User: The target is a DUF192 domain-containing protein from Candidatus Pacearchaeota archaeon.

Target sequence: MVIFKFRHKSAEFSLNVFECKTILQKASGLMFRRKSGSLLFHFKKYTREPIHSFFCVPFLAIWFCDEKIVDFRYVKPWQLSVRSRKKFNKLLEIPNTDEKFAFFLDKFRKI

Starting nanobody, numbered sequentially along the chain: EVQLVESGGGVVQPGGSLRLSCVASRINFRLATMAWYRQTPGNQRDWLATIFSSGETFYADSVKGRFTVSRDNAKNTVYLQMNSLRPEDTALYYCRDVYRGYWGQGTLVTVSS

The two are predicted to dock like this:
């Protein structure tokens, strides 16, 4: 677990995350994790590869290109393909089991 | 019935300080995430600071370094210490129970020479 920091709407935020760097960690994600903390996925190349939410609790997905947020989405369970609008090299998944979920969901809610 | 009651607002000179209090009743305060917001006429409420049950805090850039949020779980109270006040800090200040969505009625802060 590490502290991940990012900026949004003129504030800095921090979150304890489990880093997912291996192919196996990326493939499993939040699957079958009823009481998971947040996950941070690192990608070596910029990508638009979709994610799925099979066997996942609901989560907030936040896509980064380097230090900048390029997209975000509230992801319901059982979605086949959820895609960022832009290329990214990091993905933060904040599950509804993370104590900060409701706070970040409120912060990323569209006007 | 849940109540959040803010107090400690008033009139203060630029550069001055105030401490706001928000007393919560009929919630499990030890587990609550509490926040401060402010509002000027005709505008949406602006988020200022949040304090989690763990004691961890987040601040908006506009108040970071000047405002400090804290909590006293024994008194079911969240505080906002406001230092180096500026005329643009003039607003109605609200506390909020973030997860339950409750709001207080607000306390007025006026920063004027």
């Amino acid at each position: 677990m590490v502290i991940f920091k990012f900026r949004h709407k003129s504030a800095e935020f921090s979150l304890n995350v489990f880093e997912c760097k291996t192919i196996l960690q990326k493939a499993s994600g939040l699957m079958f994790r009823r009481k998971s903390g947040s996950l941070l996925f690192h990608f070596k190349k910029y990508t638009r590869e979709p994610i799925h939410s099979f066997f996942c609790v609901p989560f907030l997905a936040i896509w980064f290109c380097d230090e900048k947020i390029v997209d975000f989405r509230y992801v319901k369970p059982w979605q086949l393909s959820v895609r960022s609008r832009k290329k990214f090299n990091k993905l933060l998944e904040i599950p509804n089991t993370d104590e900060k979920f409701a706070f970040f969901l409120d912060k990323f809610r569209k006007i | 019935e849940v109540q959040l009651v803010e107090s400690g607002g008033g009139v203060v000179q630029p550069g001055g300080s105030l401490r706001l209090s928000c007393v919560a009743s009929r919630i499990n305060f030890r587990l609550a995430t509490m926040a401060w917001y402010r509002q000027t006429p005709g505008n949406q409420r602006d988020w200022l600071a949040t304090i989690f049950s763990s004691g961890e805090t987040f601040y908006a850039d506009s108040v970071k370094g000047r405002f400090t949020v804290s909590r006293d779980n024994a008194k079911n109270t969240v505080y906002l210490q406001m230092n180096s006040l500026r005329p643009e800090d003039t607003a109605l200040y609200y506390c909020r129970d973030v997860y339950r969505g409750y709001w207080g009625q607000g306390t007025l802060v006026t920063v004027s020479s």

Expert: All structures and binding effects here are computed estimates, with no experimental test behind them.

User: I'm tempted to drop the binder swap Tyr99Val. Would that mean missing a better binder?

Expert: Yes, keep it; it is predicted to bind better and becomes the incumbent, the design to beat. In CDR3, Tyr99 rests against target Ala102 and hydrogen-bonds to the backbone of target Glu99. Valine keeps only the Ala102 contact, so the contacts don't explain the gain.

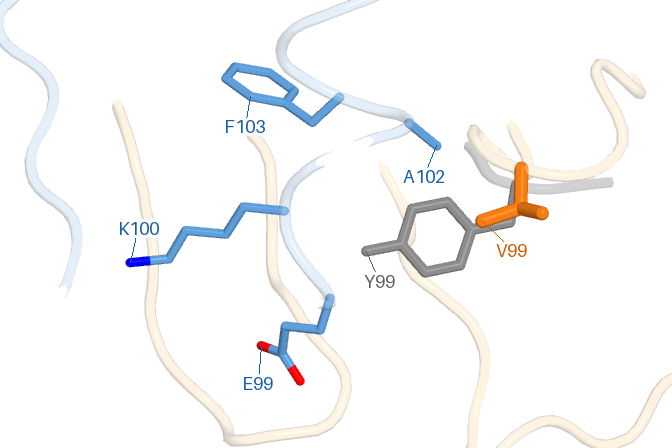
Tyr99Val, with the old side chain gray, the new one orange, and target Glu99, Lys100, Ala102 and Phe103 blue. In every panel, a dashed line is a polar contact in that particular model; the text counts only contacts that most of the models share.

User: Does the Ser54Ala/Val98Pro variant hold on to the target more tightly?

Expert: Seemingly not; its predicted grip loosens. CDR2 position 54 stops grazing target Glu99, CDR3 position 98 leaves target Phe103, and binder Tyr37 loses its hydrogen bond to target Asp106. Proline may constrain the loop awkwardly, but either swap could be responsible.

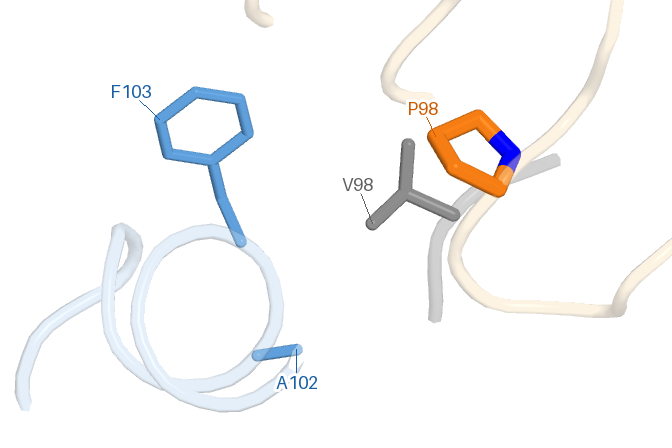
Val98Pro beside target Ala102 and Phe103.

User: Rate Phe52Lys as positive, negative, or null for affinity.

Expert: Strongly negative, by prediction. In CDR2, Phe52 lies against target Lys100 and Phe103, whereas the lysine variant has no reliable docking position. Trading a nonpolar ring for a positive charge near Lys100 plausibly costs packing and adds repulsion.

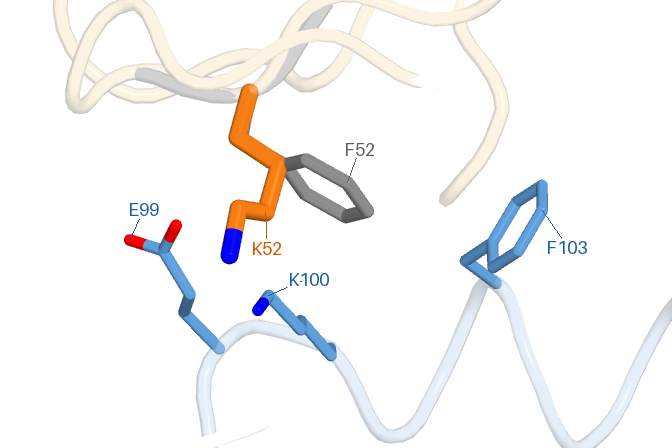
Phe52Lys laid onto the earlier design's pose, near target Glu99, Lys100 and Phe103.

User: Would the Ser53Thr/Phe58Val variant bind less well than the incumbent?

Expert: Yes, it is expected to bind less well. Both swaps lie in CDR2. Thr53 hydrogen-bonds to target Glu99, which serine only brushes. However, Phe58 spans target Phe13, Ser14, Lys100, Phe103 and Phe104, and valine reaches just Phe13. The lost packing may outweigh the new bonds, though neither swap is tested alone.

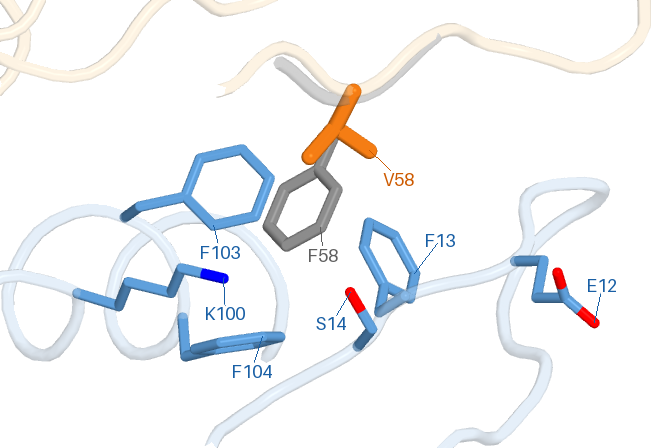
Phe58Val among target Phe13, Ser14, Lys100, Phe103 and Phe104.

User: If I drop Phe52Tyr/Tyr59Trp from the panel, do I miss a better binder?

Expert: No, drop it; predicted binding declines sharply. In the incumbent's CDR2, Phe52 meets target Lys100 and Phe103, while Tyr59 skims target Ala11. With both side chains enlarged, the binder cannot be placed with confidence, and this pair doesn't reveal which swap is harmful.

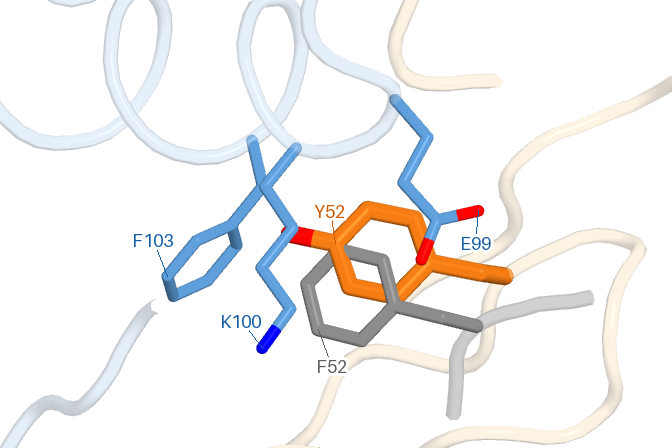
Phe52Tyr beside target Glu99, Lys100 and Phe103.

User: Does the Glu56Tyr variant hold on more tightly?

Expert: Seemingly not; its modeled grip loosens greatly. Glu56 in CDR2 hydrogen-bonds to target Ser14 and forms a salt bridge with target Lys100. Tyrosine leaves the binding mode uncertain, probably because a bulky neutral ring cannot replace that charge pairing.

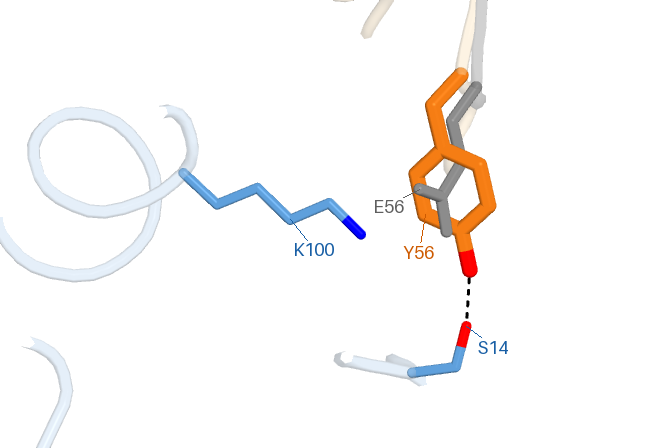
Glu56Tyr with target Ser14 and Lys100.

User: Is Phe58Gln positive, negative, or null for affinity?

Expert: Negative, most likely, with a large computed loss and no dependable complex. Binder Phe58 sits among three target phenylalanines, and a flexible polar amide is presumably a poor substitute for its broad hydrophobic face.

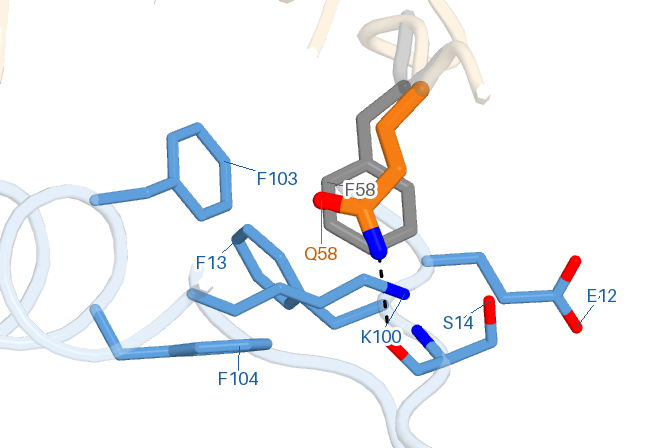
Phe58Gln near target Phe13, Ser14, Lys100, Phe103 and Phe104.

User: Would Phe52Tyr alone bind less well than the incumbent?

Expert: Yes, far less well, according to the prediction. One added hydroxyl turns a ring seated on target Lys100 and Phe103 into one with no trustworthy placement. The site may lack room or a hydrogen-bond partner for it. This swap could account for the earlier pair's decline, leaving Tyr59Trp's own effect unknown.

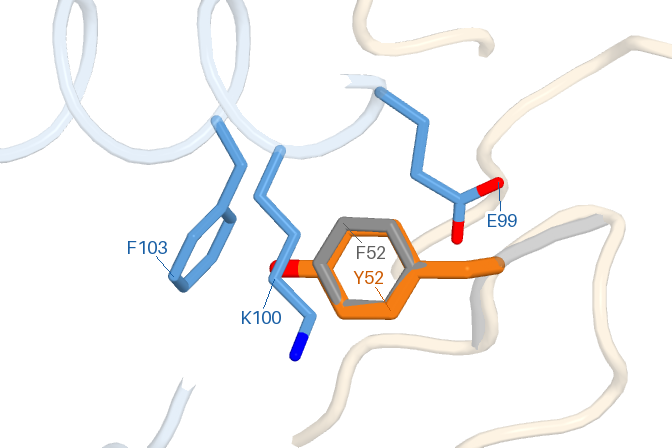
Phe52Tyr overlaid on the earlier design's pose, with target Glu99, Lys100 and Phe103.

User: I'm tempted to leave out Phe58Glu. Would I lose a better binder?

Expert: No, leave it out; expected binding falls steeply. No convincing arrangement replaces the ring's contacts with target Phe13, Phe103 and Phe104. Stripping water from a carboxylate to bury it among aromatic rings is costly, which likely contributes.

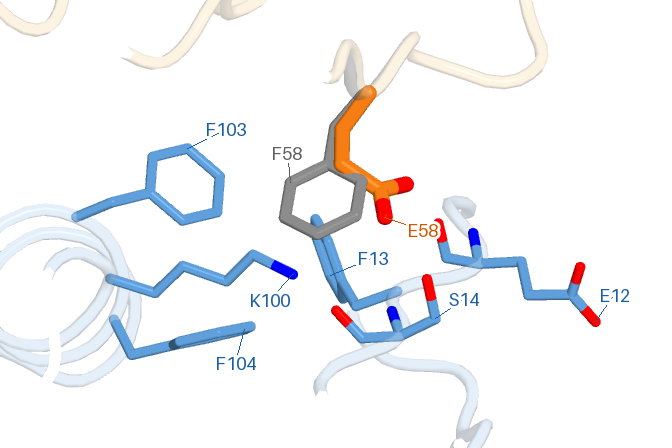
Phe58Glu laid onto the earlier design's pose, among target Phe13, Lys100, Phe103 and Phe104.

User: Does the Phe52Val variant grip the target more tightly?

Expert: Seemingly not; its predicted hold is much weaker, and its position on the target is unresolved. Valine is nonpolar but short and branched, so covering target Lys100 and Phe103 appears to require the ring's reach and shape too.

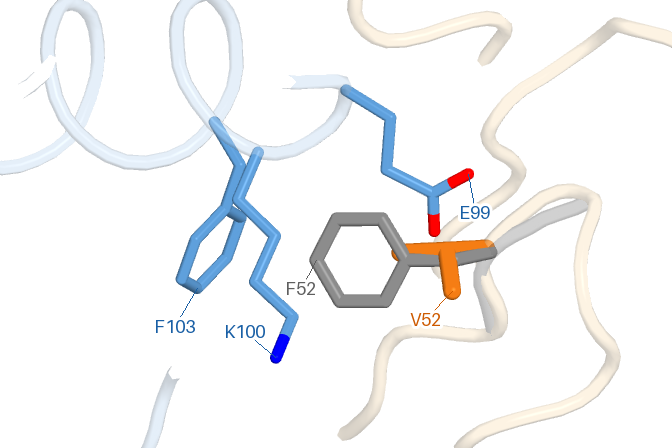
Phe52Val superimposed on the earlier design's pose, beside target Glu99, Lys100 and Phe103.

User: Rate Ser53Arg/Val98Ser as positive, negative, or null for affinity.

Expert: Positive, by prediction, so both swaps join Tyr99Val in the incumbent. Arg53 only grazes target Glu99, as serine does, and Ser98 gives up valine's contact with target Phe103. Binder Glu56 gains packing against target Lys100, while binder Tyr37 loses its hydrogen bond to target Asp106.

These contacts don't clearly explain the gain, and neither swap can take sole credit. The same two losses occur with Ser54Ala/Val98Pro, so they need not spoil a design.

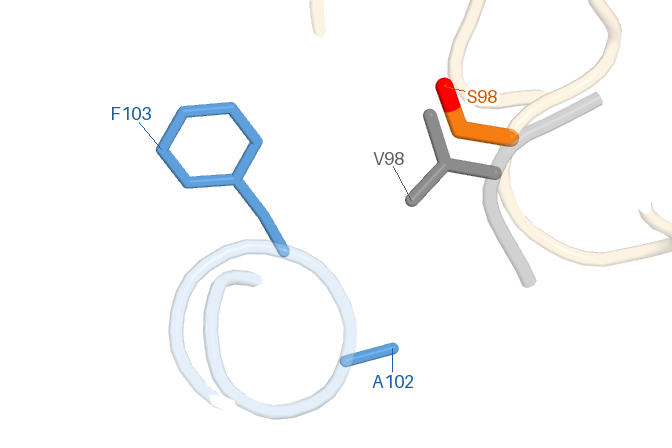
Val98Ser beside target Ala102 and Phe103.

User: Would the Phe52Asn variant bind less well than this new incumbent?

Expert: Yes, far less well in the model. Binder Phe52 now contacts target Glu99 as well as Lys100 and Phe103, but asparagine yields no credible bound arrangement. Its small polar side chain probably cannot fill the ring's place.

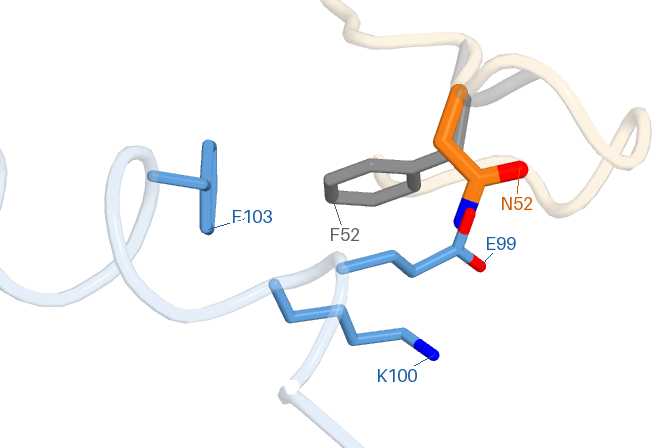
Phe52Asn laid onto the earlier design's pose, near target Glu99, Lys100 and Phe103.

User: Would skipping Phe58Gln on the new incumbent mean missing a better binder?

Expert: No, skip it; predicted binding again drops heavily. This time glutamine touches target Phe13 and Phe103 and hydrogen-bonds to the Ser14 backbone, but lacks the ring's packing against Ser14, Lys100 and Phe104. Binder Phe52 and Glu56 also lose packing against target Glu99 and Lys100, respectively. Although binder Tyr37 regains its bond to target Asp106, hydrogen bonds apparently cannot repay those losses.

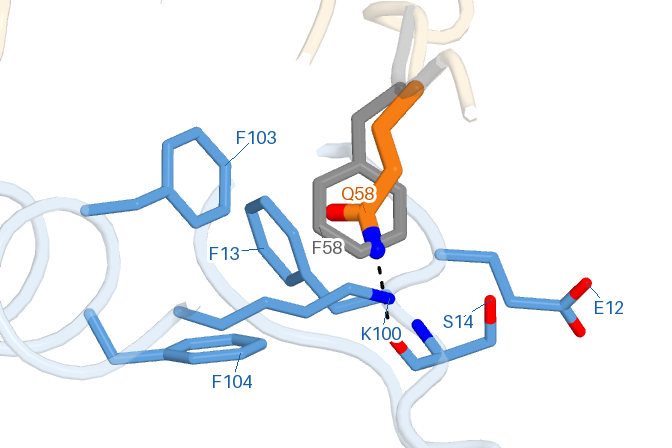
Phe58Gln with target Phe13, Ser14, Lys100, Phe103 and Phe104.

User: Does the Phe58Tyr variant hold on more tightly?

Expert: Seemingly not; its computed grip stays similar, so the incumbent keeps phenylalanine. Tyrosine preserves the ring's contacts and adds a hydrogen bond to the backbone of target Ser14. The ring therefore seems to be what matters, and binder position 58 tolerates a hydroxyl where position 52 does not.

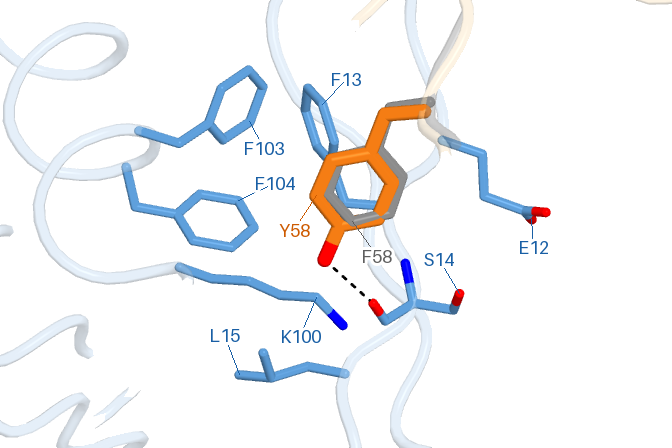
Phe58Tyr among target Phe13, Ser14, Leu15, Lys100, Phe103 and Phe104.

User: How does Thr50Val rate for affinity: positive, negative, or null?

Expert: Positive, the prediction says, and it is carried forward. This CDR2 position leans on target Phe103 with either residue. Valine replaces a hydroxyl with a methyl in nearly the same shape, which may better suit that nonpolar ring. Elsewhere, binder Arg53 settles against target Glu99 and binder Val99 against target Ala102, while binder Glu56 and Phe58 lose packing against target Lys100 and Phe103, respectively.

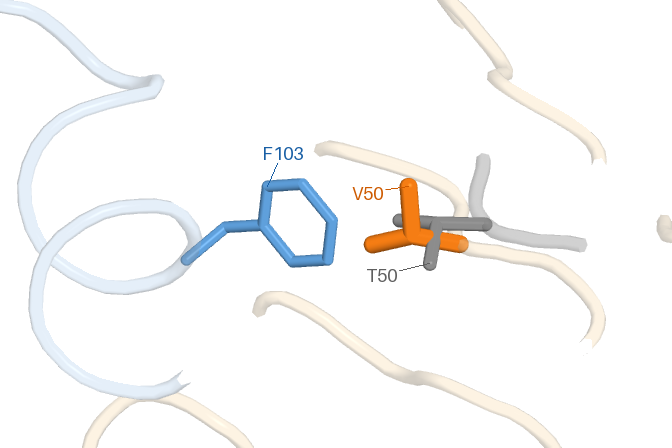
Thr50Val next to target Phe103.

User: Would the Ala32Ser variant bind less well than the incumbent?

Expert: No, it is expected to bind about as well, and alanine stays. Neither residue at this CDR1 position makes lasting contact with the target, which probably explains why the added hydroxyl matters little.

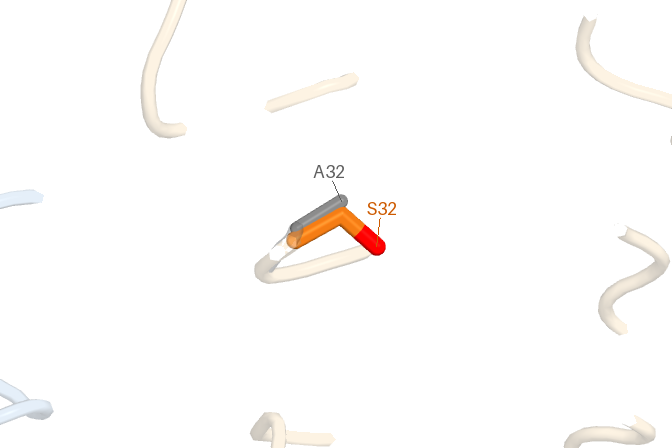
Ala32Ser, with no target residue close enough to be drawn.

User: Which design comes out best overall?

Expert: The one carrying Thr50Val/Ser53Arg/Val98Ser/Tyr99Val. It is predicted to bind far better than the starting nanobody, with a confidently modeled interface.

Final sequence: EVQLVESGGGVVQPGGSLRLSCVASRINFRLATMAWYRQTPGNQRDWLAVIFRSGETFYADSVKGRFTVSRDNAKNTVYLQMNSLRPEDTALYYCRDSVRGYWGQGTLVTVSS

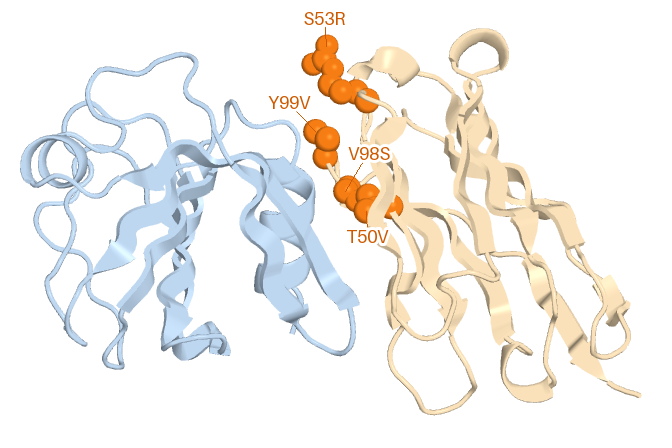
The final complex, with the target pale blue, the binder pale orange, and side chains that differ from the start as orange spheres.

User: What does this target want from a binder?

Expert: The predictions favor nonpolar cover over target Phe13, Phe103 and Phe104. On the binder, that means phenylalanine at 52, phenylalanine or tyrosine at 58, and valine over threonine at 50. Framework Trp47 also covers this patch, though no swap tests it.

Around that core, the modeled interface pairs charges: binder Glu56 with target Lys100, binder Asp61 with target Arg7, and binder Arg96 with target Asp106. Only Glu56 is tested. The predictions also favor valine over tyrosine at binder position 99, and Arg53 with Ser98 as a pair.

They argue against replacing binder Phe52, even with tyrosine, putting small or nonaromatic polar residues at 58, trading Glu56's charge for tyrosine, or combining Ala54 with Pro98. Above all, they favor keeping the aromatic packing intact over exchanging it for extra hydrogen bonds.